Q: An arginine on one helix of the target meets a leucine, a tyrosine and a glutamate from a nanobody. The target is a PRD domain-containing protein from Photobacterium, possibly just one domain of it.

Target sequence: MKERLTLLQQTKVISHEASQATETAIGLIIQQLAISQDNDQFQMAMTHFARAYDRIKNGIPVAEGLDQDILDEIMKDNTYEFVLKLNQAITDKVGLFDVPVAENSFFISNLFSLCQACPTKEEAC

Starting nanobody: EVQLLESGGGLVQPGGSLRLSCAASGFTFGVLVDYWVRQAPGKGPEWVSTINGKGGNTYYADSVKGRFTISRDNSKNTLYLQMNSLRAEDTAVYYCAKLTERNHYIYRFYRGQGTLVTVSS

This is the structural model for those sequences.
Amino acid sequence: MKERLTLLQQTKVISHEASQATETAIGLIIQQLAISQDNDQFQMAMTHFARAYDRIKNGIPVAEGLDQDILDEIMKDNTYEFVLKLNQAITDKVGLFDVPVAENSFFISNLFSLCQACPTKEEAC
Amino acid sequence: EVQLLESGGGLVQPGGSLRLSCAASGFTFGVLVDYWVRQAPGKGPEWVSTINGKGGNTYYADSVKGRFTISRDNSKNTLYLQMNSLRAEDTAVYYCAKLTERNHYIYRFYRGQGTLVTVSS
Repeated sequence: MKERLTLLQQTKVISHEASQATETAIGLIIQQLAISQDNDQFQMAMTHFARAYDRIKNGIPVAEGLDQDILDEIMKDNTYEFVLKLNQAITDKVGLFDVPVAENSFFISNLFSLCQACPTKEEAC
Repeated sequence: EVQLLESGGGLVQPGGSLRLSCAASGFTFGVLVDYWVRQAPGKGPEWVSTINGKGGNTYYADSVKGRFTISRDNSKNTLYLQMNSLRAEDTAVYYCAKLTERNHYIYRFYRGQGTLVTVSS
């Protein structure tokens, strides 16, 4: 994943700050989940995080969040509380304060999907 | 299906020029950037140049600034790299590549098979 972030920064798709914030997010996620950084879902989720970080910092968040029906299903799942805690730890650590609801819904959805693929440190993805 | 095919590589003397082409085919959504990477023998990939999805801004690695020019012809769906004042250290396999974004959360990287550029006396 680190080489992917370097390329995204070199190609000007993400800022240097987004690359650093995403490396921090990766560190927190792999402490909690036994997921490979070569996993395609993981790489897509981290690419999204880096792009969303820049949108939020630049004051241009997405207008529409995740479909409410999908979000409602996530909120009913037993892992939702874990996802919320992990998301809050990540956004706090990288200095994303007052994350817009629309952007946060995709952060939650991505973390939820990673948990469904590899929900604990004891399970390999 | 997106397919990328590079052409225009070959053997050239130091100080010479080459123009690389990259023909894209297939259905492409939300191209963020078109770019070139190169890989010299025994080395890792090195980013060379980027052009953003609407043919706007161009960016270059310091090692190629002033010598290489990236361009795109949207009517032909073709990316170009004009390489001038070539040096032995420019010897590499050159890959064209695209990054796409769909619905702001689906990201796909595409890369061609590469074309060999050899700069030698």

How do the two fit together?

A: That arginine, target R51, touches binder L32 and Y107 and forms a salt bridge with binder E101. The nanobody also covers a mostly helical stretch from target R4 to V13. Numbering is sequential along each chain, with no antibody scheme. All structures and outcomes here are computed, and none is measured.

Q: With the best design so far as the reference, what do Y59H and Y107P do?

A: Y59 in CDR2 rests on target K12, and Y107 in CDR3 on target T47, H48 and R51. The mutant is a better predicted binder and becomes the reference. In a shifted pose, H59 touches target L7 and hydrogen-bonds to target Q10, P107 sits against target M44, T47 and H48, and binder N52 gains a hydrogen bond to the target T11 backbone. Compact rings may fit these helices better, though neither replacement is isolated.

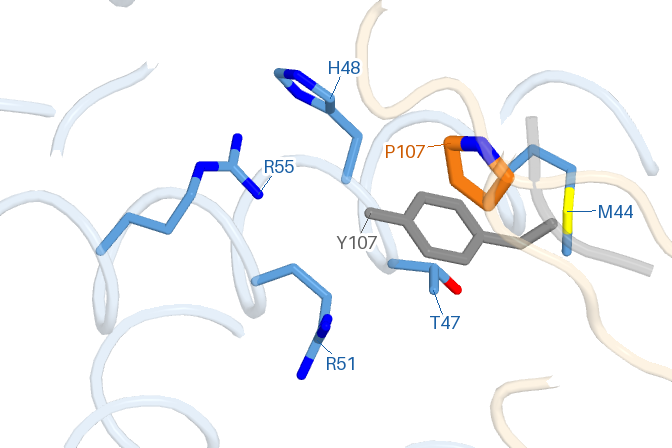
Y107P near target M44, T47, H48 and R51, with the old side chain gray, the new one orange and target residues blue. These views use one predicted model apiece and draw its polar contacts as dashes; some don't hold up in repeat predictions, and the text doesn't count them.

Q: What about L32G with F109L?

A: L32 in CDR1 contacts target V13 and R51, while F109 in CDR3 contacts target R4 and M44. This mutant scores far below the reference and cannot be placed reliably on the target. Glycine may leave a gap where leucine packs, although F109L could contribute.

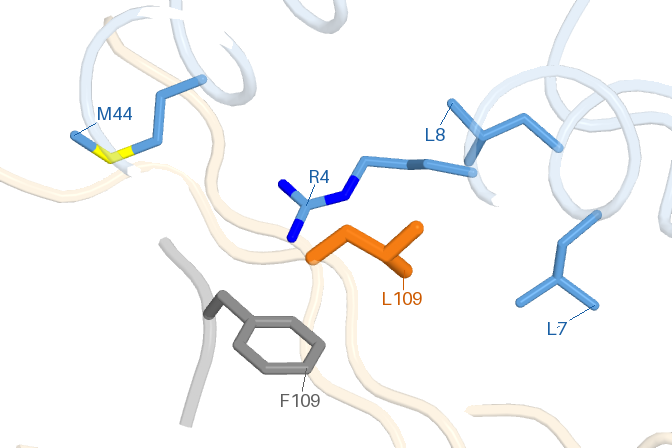
F109L beside target R4, L7, L8 and M44.

Q: How do G55N, I106V and R108F fare?

A: G55 in CDR2 and I106 in CDR3 make no consistent contact, and nearby R108 only grazes target M44. The result is a much poorer predicted binder with an uncertain pose. The contacts do not explain why.

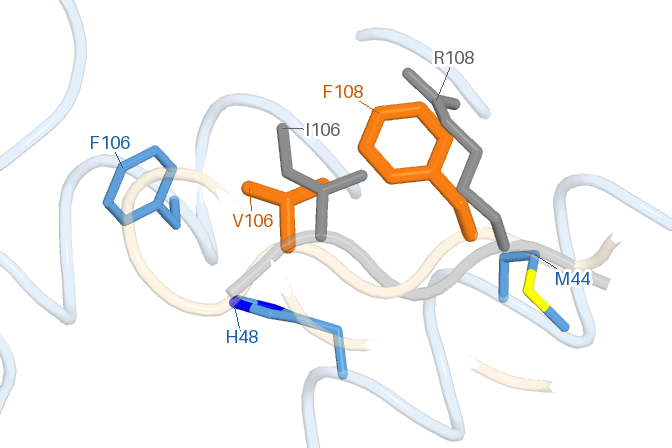
I106V and R108F near target M44, H48 and F106.

Q: And G55N and R108F with N103R?

A: Like G55, N103 in CDR3 has no regular partner, and R108 just brushes target M44. The mutant is far inferior by the score, with no dependable pose. An altered loop shape is possible, but direct contacts offer no explanation.

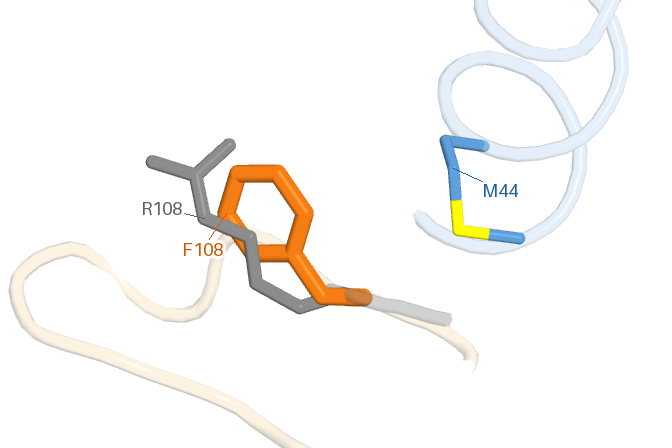
R108F beside target M44.

Q: What happens with L32F and Y35S?

A: In CDR1, L32 lies against target V13 and R51, and Y35 against target L7. The pair is computed to be strongly unfavorable, leaving the binding position unresolved. Phenylalanine may crowd its site, or serine may be too small to stand in for tyrosine.

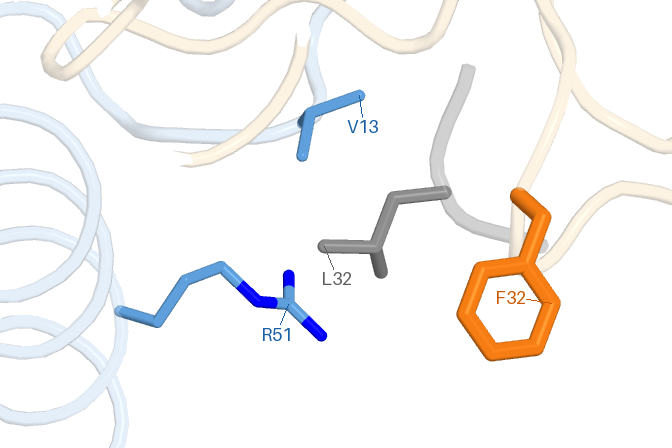
L32F, overlaid on the earlier design's pose, with target V13 and R51.

Q: What about E101Y with P107A?

A: In CDR3, E101 forms salt bridges with target R51 and R55, and P107 touches target M44, T47 and H48. This is expected to be a much weaker binder, and no reliable complex emerges. Losing the charge that complements the arginines is a likely cost, and alanine may also loosen the loop.

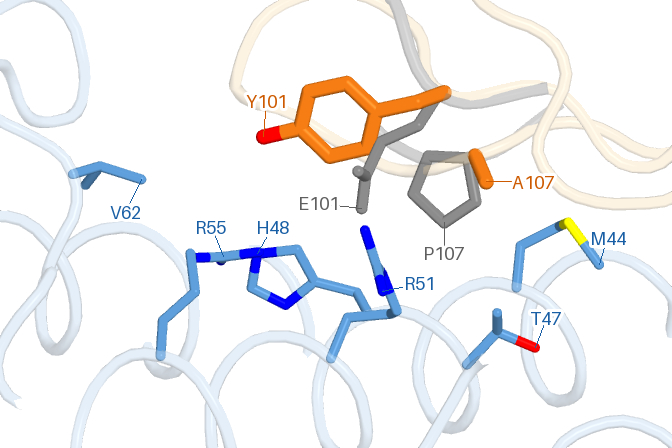
P107A and E101Y, overlaid on the earlier design's pose, with target T47, H48, R51 and R55.

Q: How does N52R with H59Y compare?

A: In CDR2, N52 hydrogen-bonds to the target T11 backbone, while H59 touches target L7 and bonds to target Q10. The mutant scores far below the reference and has no clear pose. Arginine is probably too long to reproduce the backbone bond, and restoring tyrosine may cost the bond to target Q10.

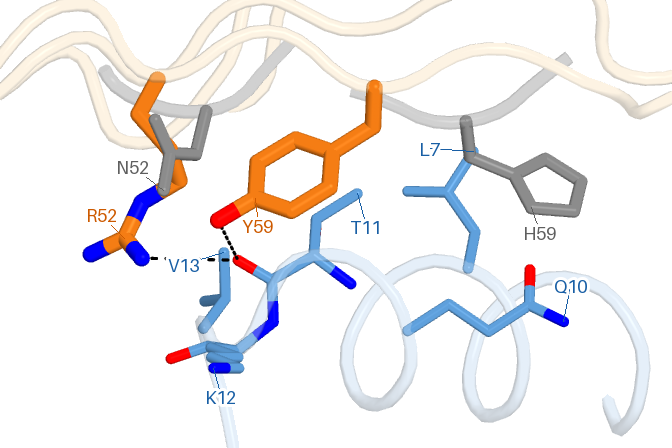
H59Y and N52R near target L7, Q10, T11 and K12.

Q: What do T100V, R108F and F109E do?

A: All are in CDR3: T100 has no stable contact, R108 skims target M44, and F109 rests on target R4 and M44. The mutant is superior by the score, so all three replacements carry forward. E109 forms a salt bridge with target R4 and still touches target M44, while V100 and F108 gain no contacts. Binder H104 picks up target F106, and binder Y35 loses target L7. The new charge pair is a plausible cause, though it is not tested alone.

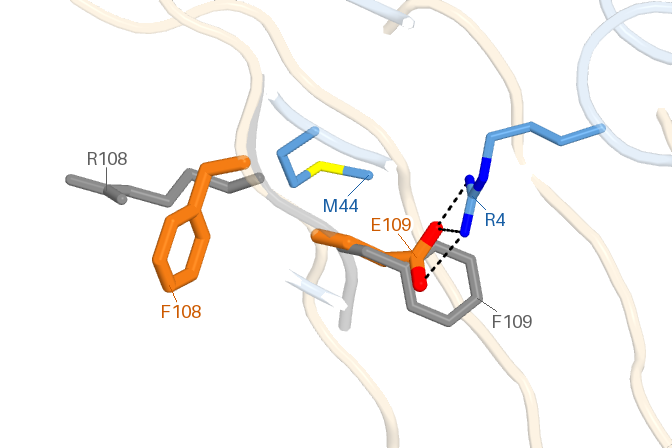
F109E and R108F beside target R4 and M44.

Q: And L32I with Y105Q?

A: L32 touches target V13 and R51, and Y105 in CDR3 touches target R55 and V62. The mutant scores about level with the reference, which stays. I32 keeps leucine's partners, while Q105 moves to target F106. Binder H104 trades target F106 for target R55 and a backbone hydrogen bond to target H48, and binder E109 loses target M44. Gains and losses may roughly cancel.

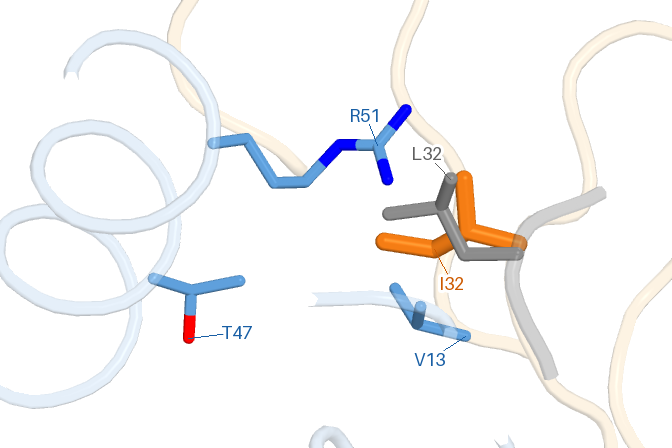
L32I near target V13, T47 and R51.

Q: What comes of N52F, P107T and E109L?

A: N52 bonds to the target T11 backbone, P107 sits on target T47 and H48, and E109 pairs with target R4 while touching target M44. The combination is computed to be highly unfavorable, with no trustworthy placement. Phenylalanine and leucine side chains cannot make those polar links, which may explain the drop along with the loss of proline.

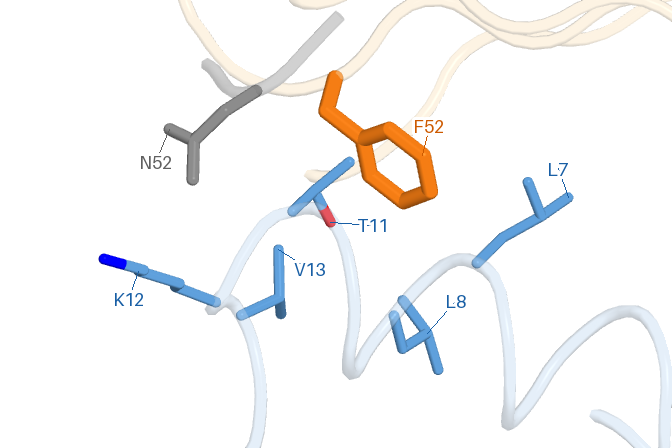
N52F near target L7, T11, K12 and V13.

Q: What about Y35E and Y105F?

A: Y35 now only grazes target R4, while Y105 lies on target R55 and V62. This is a far poorer predicted binder, and its pose is unsettled. The contacts explain little here. Since position 105 accepts glutamine alongside L32I, suspicion falls on losing Y35, which may support the nanobody's own structure.

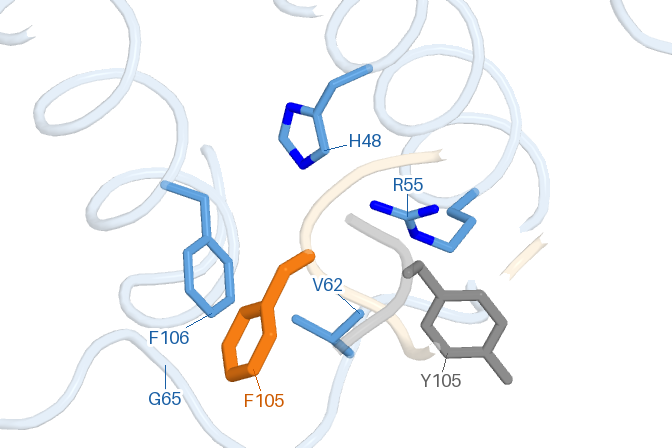
Y105F near target R55, V62 and F106.

Q: How do L32I, I106V and P107Y fare together?

A: L32 contacts target V13 and R51, I106 brushes target H48 and F106, and P107 meets target T47 and H48. The mutant is greatly inferior by the score and lacks a convincing pose. L32I is tolerated alongside Y105Q, which points toward CDR3. Tyrosine, although present in the starting design, may no longer suit the shifted pose, and I106V could also matter.

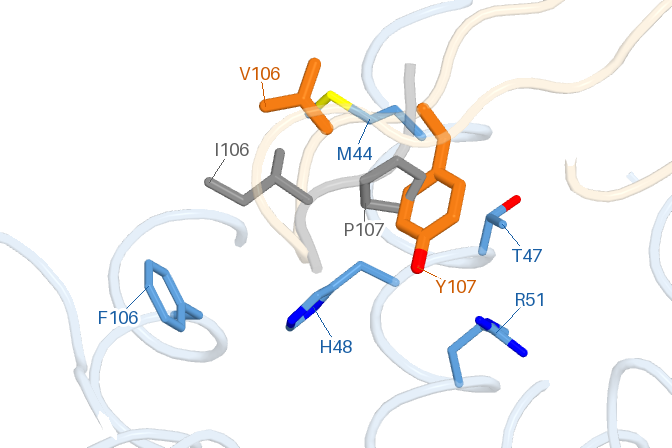
P107Y and I106V beside target T47, H48, R51 and F106.

Q: What about N52V, E101D and P107T?

A: N52 bonds to the target T11 backbone, E101 pairs with target R51 and R55, and P107 rests on target T47 and H48. The mutant is expected to be a far weaker binder, with no well-defined complex. Valine lacks the hydrogen-bonding amide, aspartate keeps the charge but may fall short, and threonine may relax the loop. Any of these could be responsible.

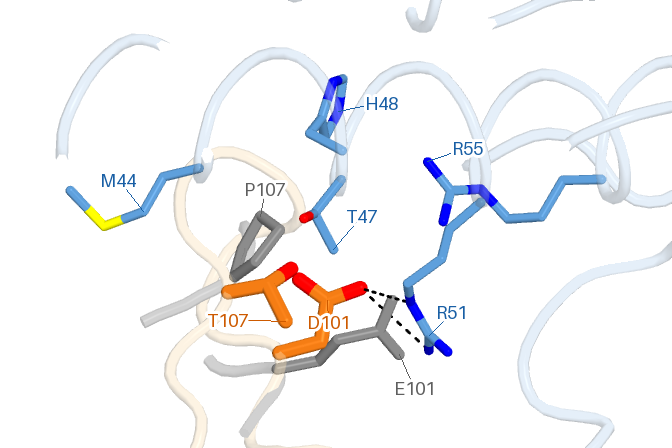
P107T and E101D near target T47, H48, R51 and R55.

Q: What do G55N and F108Y do?

A: G55 has no lasting contact, and F108 lightly touches target M44. This mutant scores above the reference and replaces it. N55 adds a hydrogen bond to the target T11 backbone, while Y108 remains peripheral. Binder T50 gains target L7, and binder V33 loses target L8. The new bond may help anchor CDR2, but G55N also appears in two low-scoring mutants, so any benefit seems to depend on the other residues present.

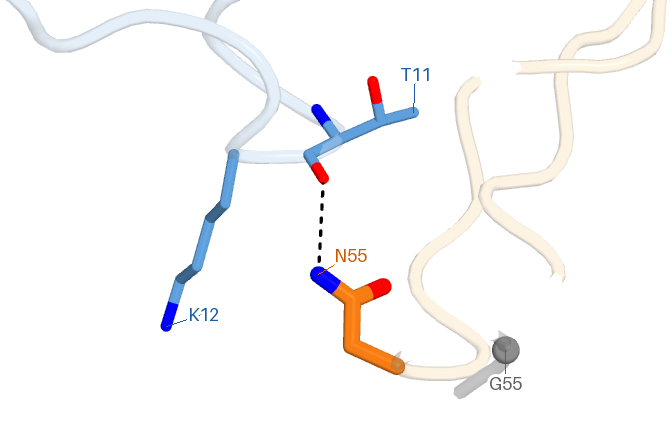
G55N beside target T11 and K12.

Q: And L32D with N57F?

A: L32 lies against target V13 and R51, and N57 in CDR2 against target T11. The pair is computed to be very unfavorable, and the nanobody's placement is uncertain. Despite the nearby arginine, aspartate probably suits the nonpolar target V13 poorly, and phenylalanine may crowd target T11.

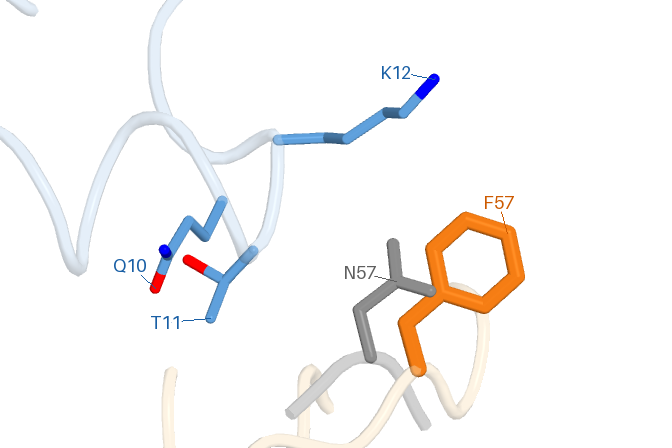
N57F near target Q10, T11 and K12.

Q: Which design is best overall?

A: The one carrying G55N, Y59H, T100V, Y107P, R108Y and F109E. It is a far better predicted binder than the start, with a confidently modelled interface.

Final sequence: EVQLLESGGGLVQPGGSLRLSCAASGFTFGVLVDYWVRQAPGKGPEWVSTINGKNGNTHYADSVKGRFTISRDNSKNTLYLQMNSLRAEDTAVYYCAKLVERNHYIPYEYRGQGTLVTVSS

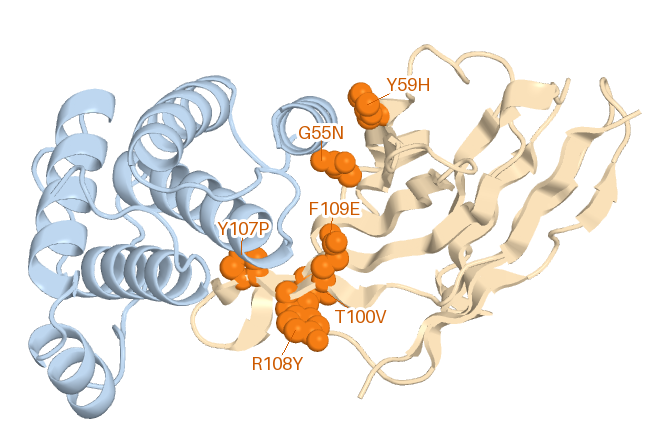
The whole final complex, with the target pale blue, the binder pale orange and side chains that differ from the start as orange spheres.

Q: What does this target want from a binder?

A: The predictions favor complementary charges: binder E101 facing target R51 and R55, binder E109 facing target R4, and framework R111 facing target D40. They also favor small amides at binder 52 and 55 that hydrogen-bond to the target T11 backbone.

For packing, they favor leucine or isoleucine at binder 32 against target V13 and R51, proline at binder 107 against target T47 and H48, and histidine at binder 59 against target L7 and Q10. Binder Y35 and W47 meet target R4, while binder residues 104 to 106 cover the area around target V62 and F106.

Because every mutant combines replacements, the cautions are inferences. The predictions argue against neutralizing or shortening binder E101, giving up binder N52, Y35 or P107, and putting glycine, an aromatic ring or an acid at binder 32.